Scientist: The target is adenylate kinase from Planctomycetota, with this sequence: MRIVFIGPPGAGKGTQSLKLAESLGVRRLSTGEVLRESRAAGEPLGQAAAEFLDRGELVPDDVVVRLVAERLERADCRRGYLFDGFPRTIEQARQLDLLLESRQAPLDAALEFVIPEDELFQRLSKRGRSDDSEETIRQRLRVYAALTDPLAEYYQSRGLLHRIDAVGTQQEVYARLTGALSTVKPADSDPKP

The starting design is a 63-residue minibinder: MKTQSQRLFEQMLAVYQAIKALRKKEGGVPLGEASPELRAKYNELGRVWQAWEEILMEEEAAQ

Co-folded model of the target and the binder:
Amino acid sequence: MRIVFIGPPGAGKGTQSLKLAESLGVRRLSTGEVLRESRAAGEPLGQAAAEFLDRGELVPDDVVVRLVAERLERADCRRGYLFDGFPRTIEQARQLDLLLESRQAPLDAALEFVIPEDELFQRLSKRGRSDDSEETIRQRLRVYAALTDPLAEYYQSRGLLHRIDAVGTQQEVYARLTGALSTVKPADSDPKP
Amino acid sequence: MKTQSQRLFEQMLAVYQAIKALRKKEGGVPLGEASPELRAKYNELGRVWQAWEEILMEEEAAQ
Repeated sequence: MRIVFIGPPGAGKGTQSLKLAESLGVRRLSTGEVLRESRAAGEPLGQAAAEFLDRGELVPDDVVVRLVAERLERADCRRGYLFDGFPRTIEQARQLDLLLESRQAPLDAALEFVIPEDELFQRLSKRGRSDDSEETIRQRLRVYAALTDPLAEYYQSRGLLHRIDAVGTQQEVYARLTGALSTVKPADSDPKP
Repeated sequence: MKTQSQRLFEQMLAVYQAIKALRKKEGGVPLGEASPELRAKYNELGRVWQAWEEILMEEEAAQ
């Protein structure tokens, strides 16, 4: 099972992705985790990405995709994976799809956490950031929507998108995740030796 | 004196405002019909957000 998570911070994505990955027996990855691992191992792509960030520059999309692609070839990703925080651009999403298709290991699903702006605002306000104004927080939330909407449209057009209502308890949201995935046919279940 | 994460967030806001202006200029077309310029700005927003999240996490871990 190969899954991408989409959603704003504070929607519960991190908690749910960890729990789901454990249940499915797959590796849960984030872009930051992949970057830090590659940098610590002295790998060329991890060093290249870190040099961009150390100079205050943006990591190019092709570098991010190549970094992730190398990580996914490791043995702990053979049975699948869950990504949180990648892709972040349409270009990254398209390059990832082309790569995975060439390896005959396409994504099985993209899960979008859907949460009303007011609910997300209340969660973020309660996290102890009392020095930010309401308008600053809401502007930040609108920026997040501008990022996630194109990714959701992309995966919807590919027939992979599942929208998950993120309002409720952790157990309620998890039940919706597993319910959505019960309709997904994993690519790994089809190939014969 | 601004932190790296604060500078990246300001950059993120600037890219977002450019996206809003381009969407208005283009009549709010669906993303699949968006101009190359508008699509490039969405990709730029995603890269800045990705960098901002990584730097913010590193700054918080360094406390």

How does it sit on the target?

Colleague: Every structure and every effect on binding we discuss is computed, not measured. The binder's second helix supplies most of the interface. Its W49 rests against target R88, Y144 and L147, while its N43 and Q50 make hydrogen bonds. Binder R47, E53 and E54 form salt bridges with target D61, R88 and R36, respectively. From the first helix, F9, M12 and Y16 lie along the target helix that carries R140 and V143.

Scientist: That design is our incumbent, then. How does R47F/E53R, in the second helix, change affinity for the target?

Colleague: It probably lowers it a great deal, according to the prediction. The candidate has no reliable placement, so I can only reason from the old contacts. Phenylalanine cannot replace the salt bridge to target D61, and arginine at binder position 53 would face target R88 with a like charge. Either could be costly, and neither is kept.

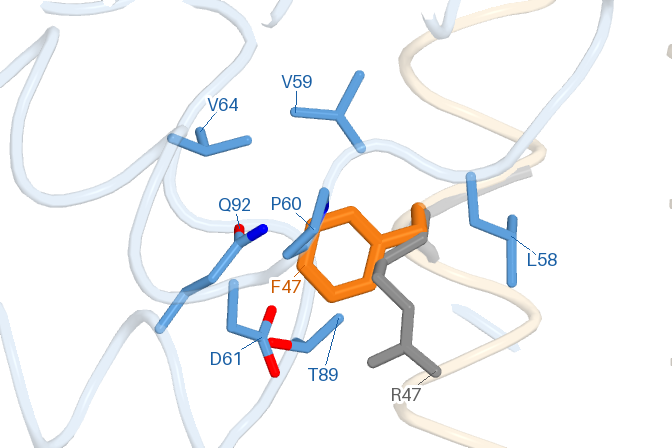
R47F near target L58, D61 and T89, with the old side chain in gray, the new one in orange and target residues in blue. These views use one predicted model apiece and draw its polar contacts as dashes; only those that persist from model to model count as bonds in the text.

Scientist: Does E58R, near the end of that helix, leave affinity intact?

Colleague: Predicted affinity actually increases, by a wide margin. The glutamate has no lasting partner, whereas arginine forms a salt bridge with target D54, which appears to outweigh having target R39 nearby. Binder E54 and M57 also settle against target L53 and R36, respectively, although two hydrogen bonds to the target backbone disappear. This candidate becomes the incumbent.

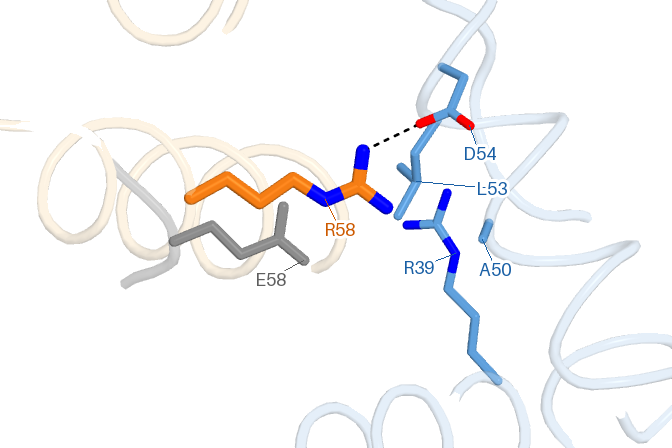
E58R beside target R39, A50, L53 and D54.

Scientist: Is binding preserved in the R58Y candidate?

Colleague: No, it's predicted to be reduced. Tyrosine only grazes target L35, R36 and R39, and the salt bridge to target D54 is gone. That suggests the position benefits from positive charge more than from bulk. The arginine stays.

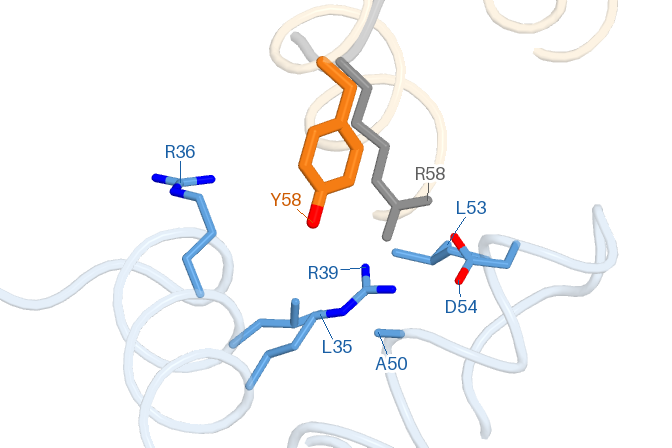
R58Y among target L35, R36, R39 and D54.

Scientist: Is L45M/G46W, in the middle of the second helix, worse at binding than the incumbent?

Colleague: Yes, it is computed to be far worse, with no dependable bound arrangement. In the incumbent, L45 lies against target A146 and L147, and G46 sits at the edge of contact with target R88, T89 and L147. Tryptophan probably cannot fit where glycine does, though the methionine's part can't be separated out.

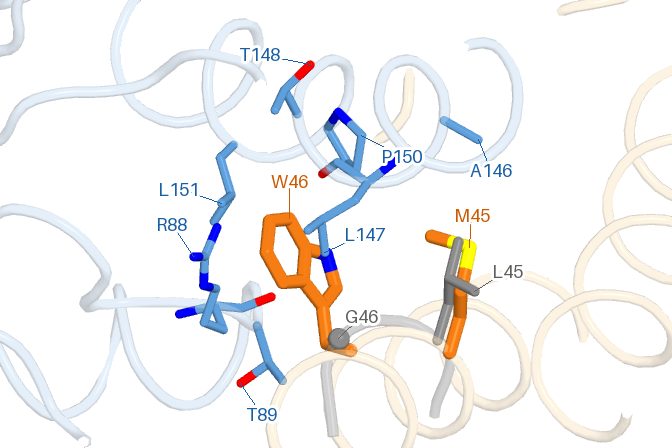
L45M/G46W laid onto the earlier design's pose, near target R88, T89, A146 and L147.

Scientist: Assuming E53A/R58L were built, would it beat the incumbent?

Colleague: Probably not; it is expected to fall short. Neither new side chain holds a contact, so the salt bridges to target R88 and D54 both vanish. Binder Q50 also loses its hydrogen bonds to target T31 and Q92. Nonpolar groups seem a poor exchange opposite these charged residues.

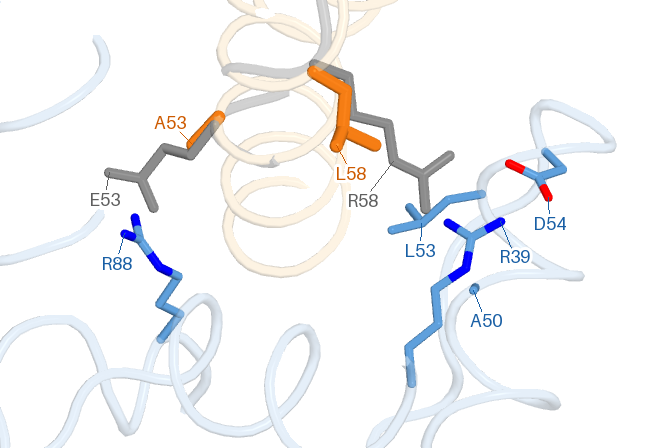
E53A/R58L with target R39, D54 and R88.

Scientist: How does N43L/R47M, both in the second helix, change affinity?

Colleague: The prediction is a steep fall, and the candidate's position on the target is uncertain. Binder N43 normally hydrogen-bonds to the backbone of target I90 and E91, and binder R47 pairs with target D61. Leucine and methionine side chains can do neither job, which plausibly explains the loss. The incumbent stands.

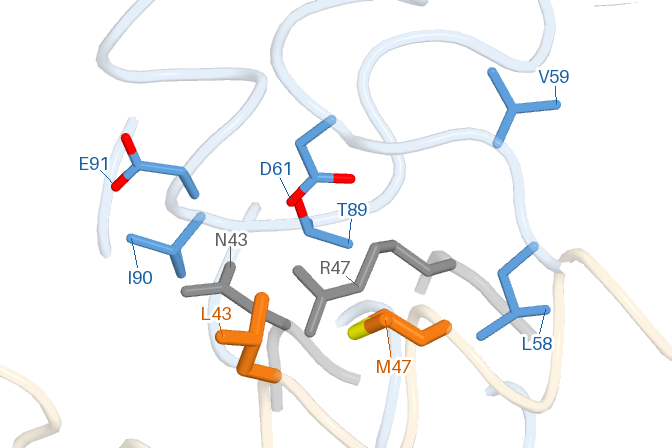
N43L/R47M near target L58, D61, T89, I90 and E91.

Scientist: Does P30S/R39L, in the binder's loop and second helix, leave affinity intact?

Colleague: It actually increases in the prediction. Proline and serine both just brush target E153, and binder position 39 has no stable contact in either the incumbent or the candidate. The contacts don't explain the gain, but both edits join E58R in the new incumbent.

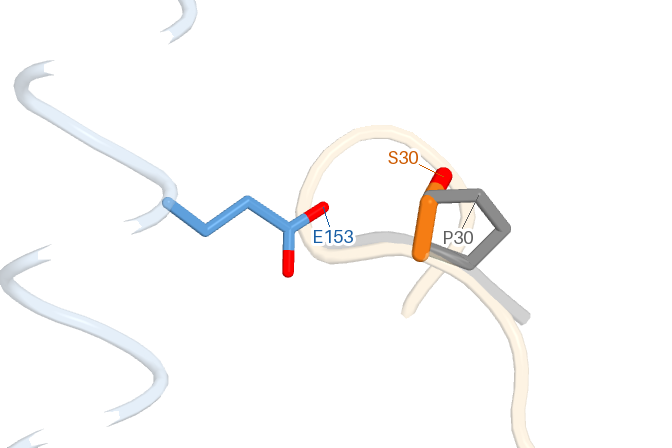
P30S beside target E153.

Scientist: Is binding preserved with F9E/L13N, in the first helix?

Colleague: Preserved and improved, as modelled. Binder E9 still lies against target R140, as the phenylalanine does, and adds a salt bridge. Binder N13 replaces simple packing against target Q139 with a hydrogen bond. Both offer polar partners to polar side chains, though neither can take the credit alone. Binder W49 also gains contact with target V143 and Y144, while binder W52 leaves that tyrosine. Both edits are carried forward.

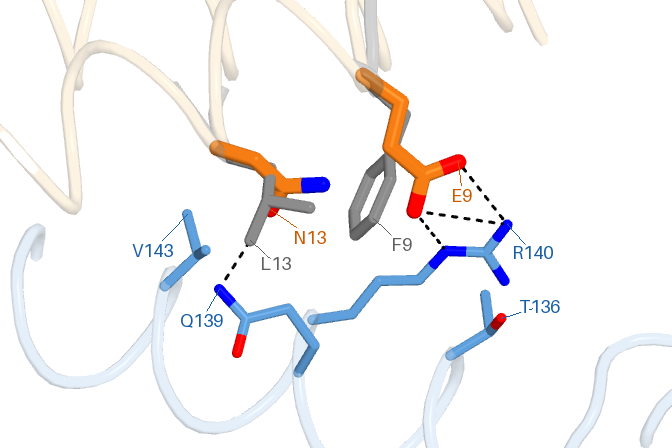
F9E/L13N facing target T136, Q139, R140 and V143.

Scientist: Is Q4Y, near the start of the binder, worse at binding than the incumbent?

Colleague: No, it is predicted to be equivalent. Tyrosine keeps the hydrogen bond to the backbone of target L53 and adds contact with target G56, but binder I55 slips off target L53. Those changes may offset each other, and the binder keeps Q4.

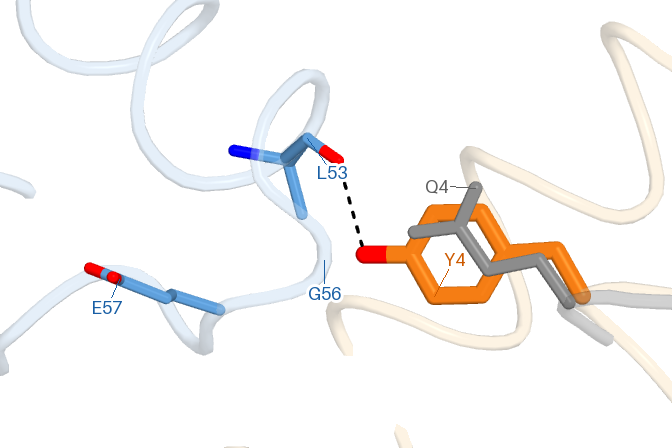
Q4Y near target L53, G56 and E57.

Scientist: If Y42I/L45V were built, would those second-helix edits beat the incumbent?

Colleague: Probably not; the two are expected to be even. Isoleucine rests on target P150 just as tyrosine does, so an aromatic ring looks dispensable there. The shorter valine retains target L147 but gives up V143 and A146. This nonpolar patch seems to accept smaller hydrophobic side chains, but the edits aren't adopted.

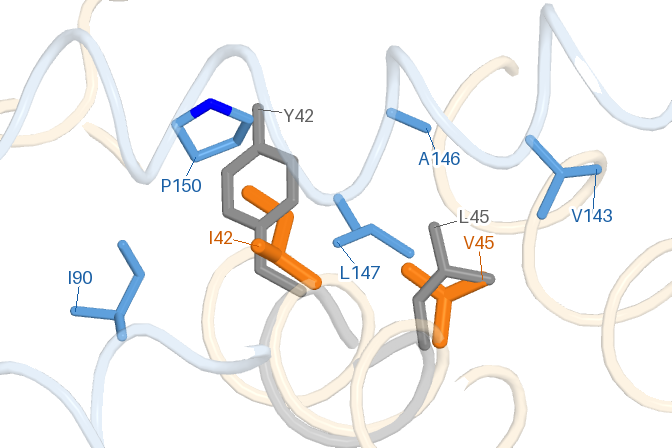
Y42I/L45V with target V143, A146, L147 and P150.

Scientist: How does Q4L change affinity?

Colleague: Modelled affinity is about unchanged. Leucine drops the hydrogen bond to the backbone of target L53 and leans on target G56 instead. With glutamine, tyrosine and leucine all faring alike, that bond appears optional. The incumbent remains.

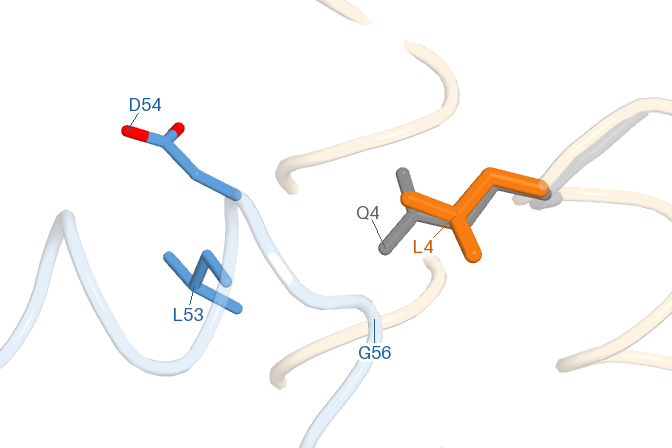
Q4L near target L53, D54 and G56.

Scientist: Does E9R/E54A, one edit in each helix, leave affinity intact?

Colleague: No, predicted affinity drops. Binder R9 brings a positive charge up to target R140 in place of a salt bridge. Binder A54 cannot pair with target R36 and scarcely reaches target L35 and L53. The hydrogen bond from binder N13 to target Q139 goes too. I infer that the target's arginines want acidic partners, but can't say which loss matters more.

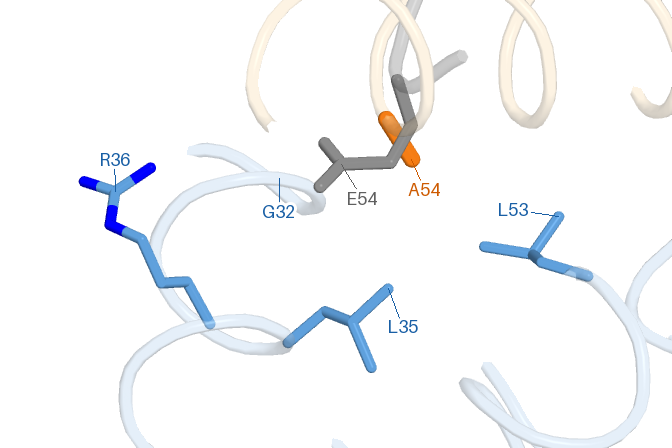
E54A among target G32, L35, R36 and L53.

Scientist: Is binding preserved in the Y42F/G46D candidate?

Colleague: No, it's computed to be greatly reduced, and no trustworthy complex emerges. Phenylalanine retains the ring that meets target P150, at a position that also accepts isoleucine. Suspicion therefore falls on the aspartate, which adds bulk and charge close to target R88, T89 and L147, although this pair doesn't isolate it.

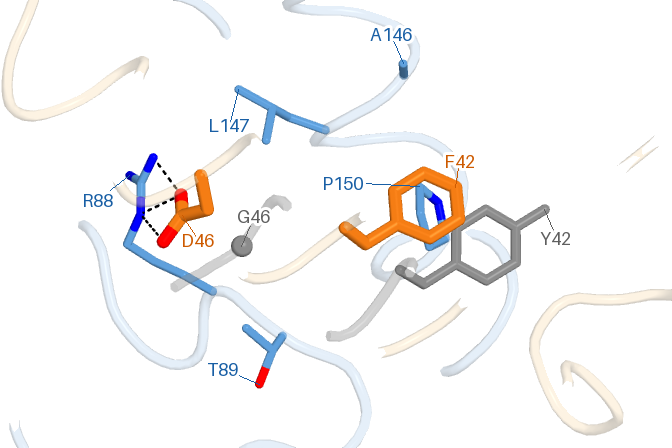
Y42F/G46D near target R88, T89, L147 and P150.

Scientist: Is E53D/E54D worse at binding than the incumbent?

Colleague: Yes, the prediction is that it's worse. Both charges are retained, but each side chain is one carbon shorter. The salt bridges to target R88 and R36 fade to glancing contacts, and binder I55 and M57 lose their packing on target L53 and R36. Reach seems to matter as well as charge, and the glutamates stay.

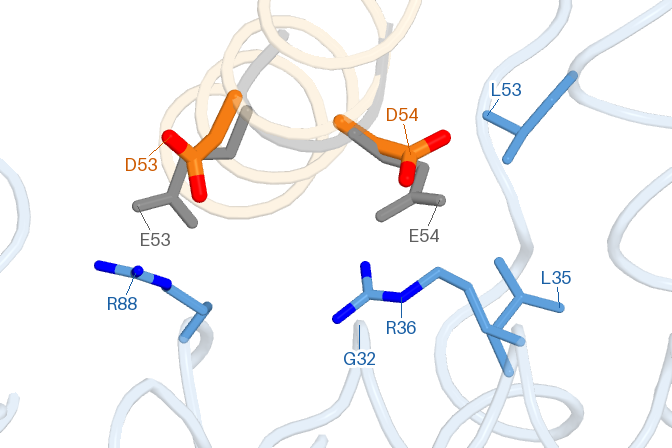
E53D/E54D with target R36, L53 and R88.

Scientist: Assuming S30P/M57E were built, would it outdo the incumbent?

Colleague: Probably not; their predicted binding is about level. The restored loop proline, like serine, only skims target E153. Late in the second helix, glutamate exchanges methionine's packing against target R36 for a salt bridge with it. That could be an even trade, since a charged group gives up some water to pair. Neither edit is kept.

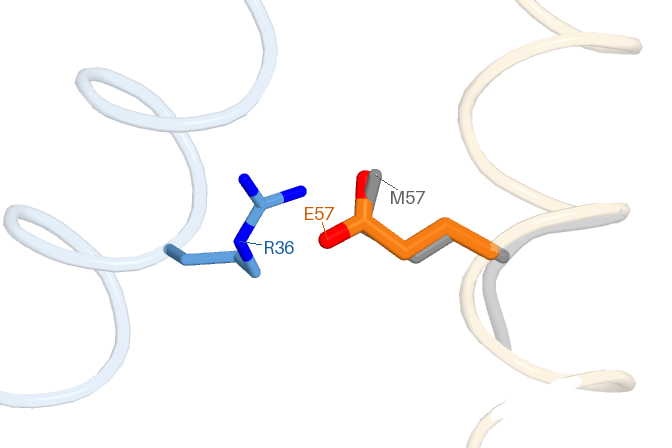
M57E beside target R36.

Scientist: How does G32T/G46D, in the loop and second helix, change affinity?

Colleague: It is predicted to lower it sharply. Binder T32 loses glycine's faint contact with target E153. Binder D46 presses against target R88 and T89 and even forms a salt bridge with that arginine. Yet binder N43 and Q4 lose hydrogen bonds to the backbone of target I90 and L53, so the aspartate may disturb how the binder sits. Every candidate replacing binder G46 fares far worse, though each carries a second edit.

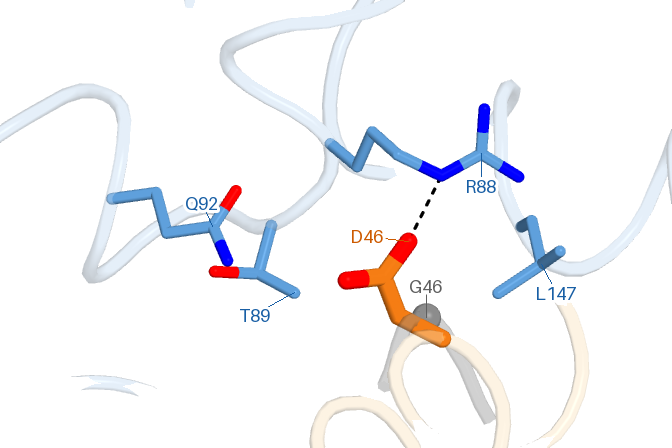
G46D among target R88, T89, Q92 and L147.

Scientist: Does S30R/M57D leave affinity intact?

Colleague: Yes, computed affinity is intact. Binder R30 hardly engages target E153 despite their opposite charges, and binder D57 has only a marginal contact with target R36, where methionine packs. Both positions look permissive, and the incumbent is unchanged.

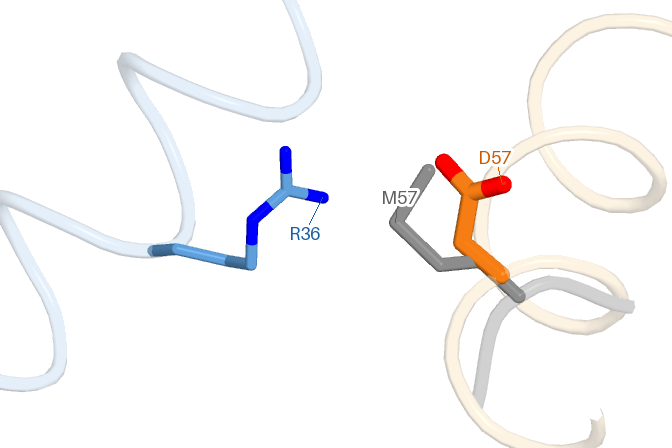
M57D next to target R36.

Scientist: Is binding preserved with M12W/N43E, one edit in each helix?

Colleague: No, it's expected to be reduced. Tryptophan keeps methionine's contact with target V143 and extends to target R140, where binder E9 loses its packing. Binder E43 retains the hydrogen bonds to the backbone of target I90 and E91, but puts a negative charge near target D61. Binder L31 also loses its hold on target I90 and E153. Crowding, repulsion or both could be responsible, and the edits are dropped.

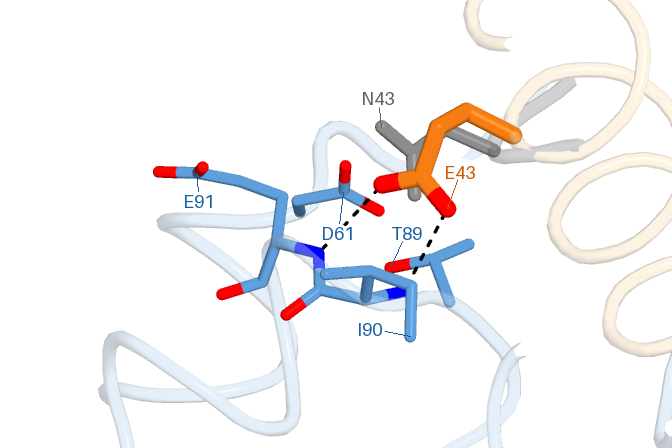
N43E near target D61, T89, I90 and E91.

Scientist: Which design ranks best overall?

Colleague: The one carrying F9E/L13N/P30S/R39L/E58R. It is predicted to bind far better than the start, and its interface is modelled with confidence. Its sequence is: MKTQSQRLEEQMNAVYQAIKALRKKEGGVSLGEASPELLAKYNELGRVWQAWEEILMREEAAQ

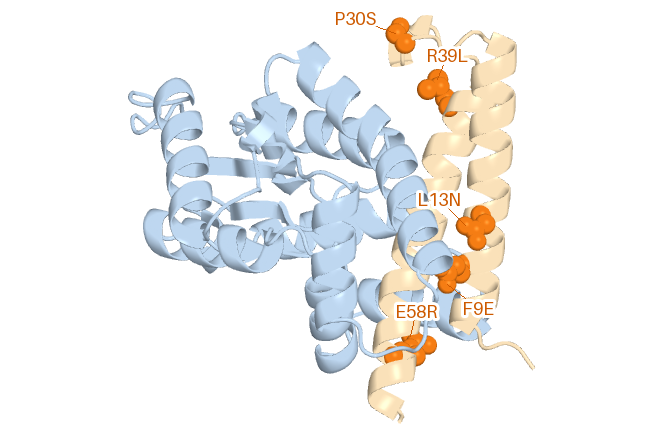
The whole final complex, with the target in pale blue, the binder in pale orange and the side chains that differ from the start as orange spheres.

Scientist: What does this target want from a binder?

Colleague: The predictions favor a closely seated second helix with long, complementary charged side chains. That means binder glutamates at 53 and 54 for target R88 and R36, and binder arginines at 47 and 58 for target D61 and D54. Of these, only position 58 is tested alone. They also favor a neutral hydrogen-bonding residue at binder 43 and, as a pair on the first helix, E9 and N13 facing target R140 and Q139.

Binder Y16, L45 and W49 cover the target's nonpolar patch around V143, A146 and L147, and binder Q50 hydrogen-bonds to target T31 and Q92. Since Y16, W49 and Q50 are never varied, their importance is inferred from contacts only. Binder positions 4, 30 and 57 appear flexible, and 42 and 45 accept somewhat smaller hydrophobic residues.

The predictions argue against shortening the glutamates at binder 53 and 54, replacing the main polar contacts with nonpolar ones, and facing target R88, R140 or D61 with a like charge. They favor keeping glycine at binder 46, even when a replacement offers a salt bridge.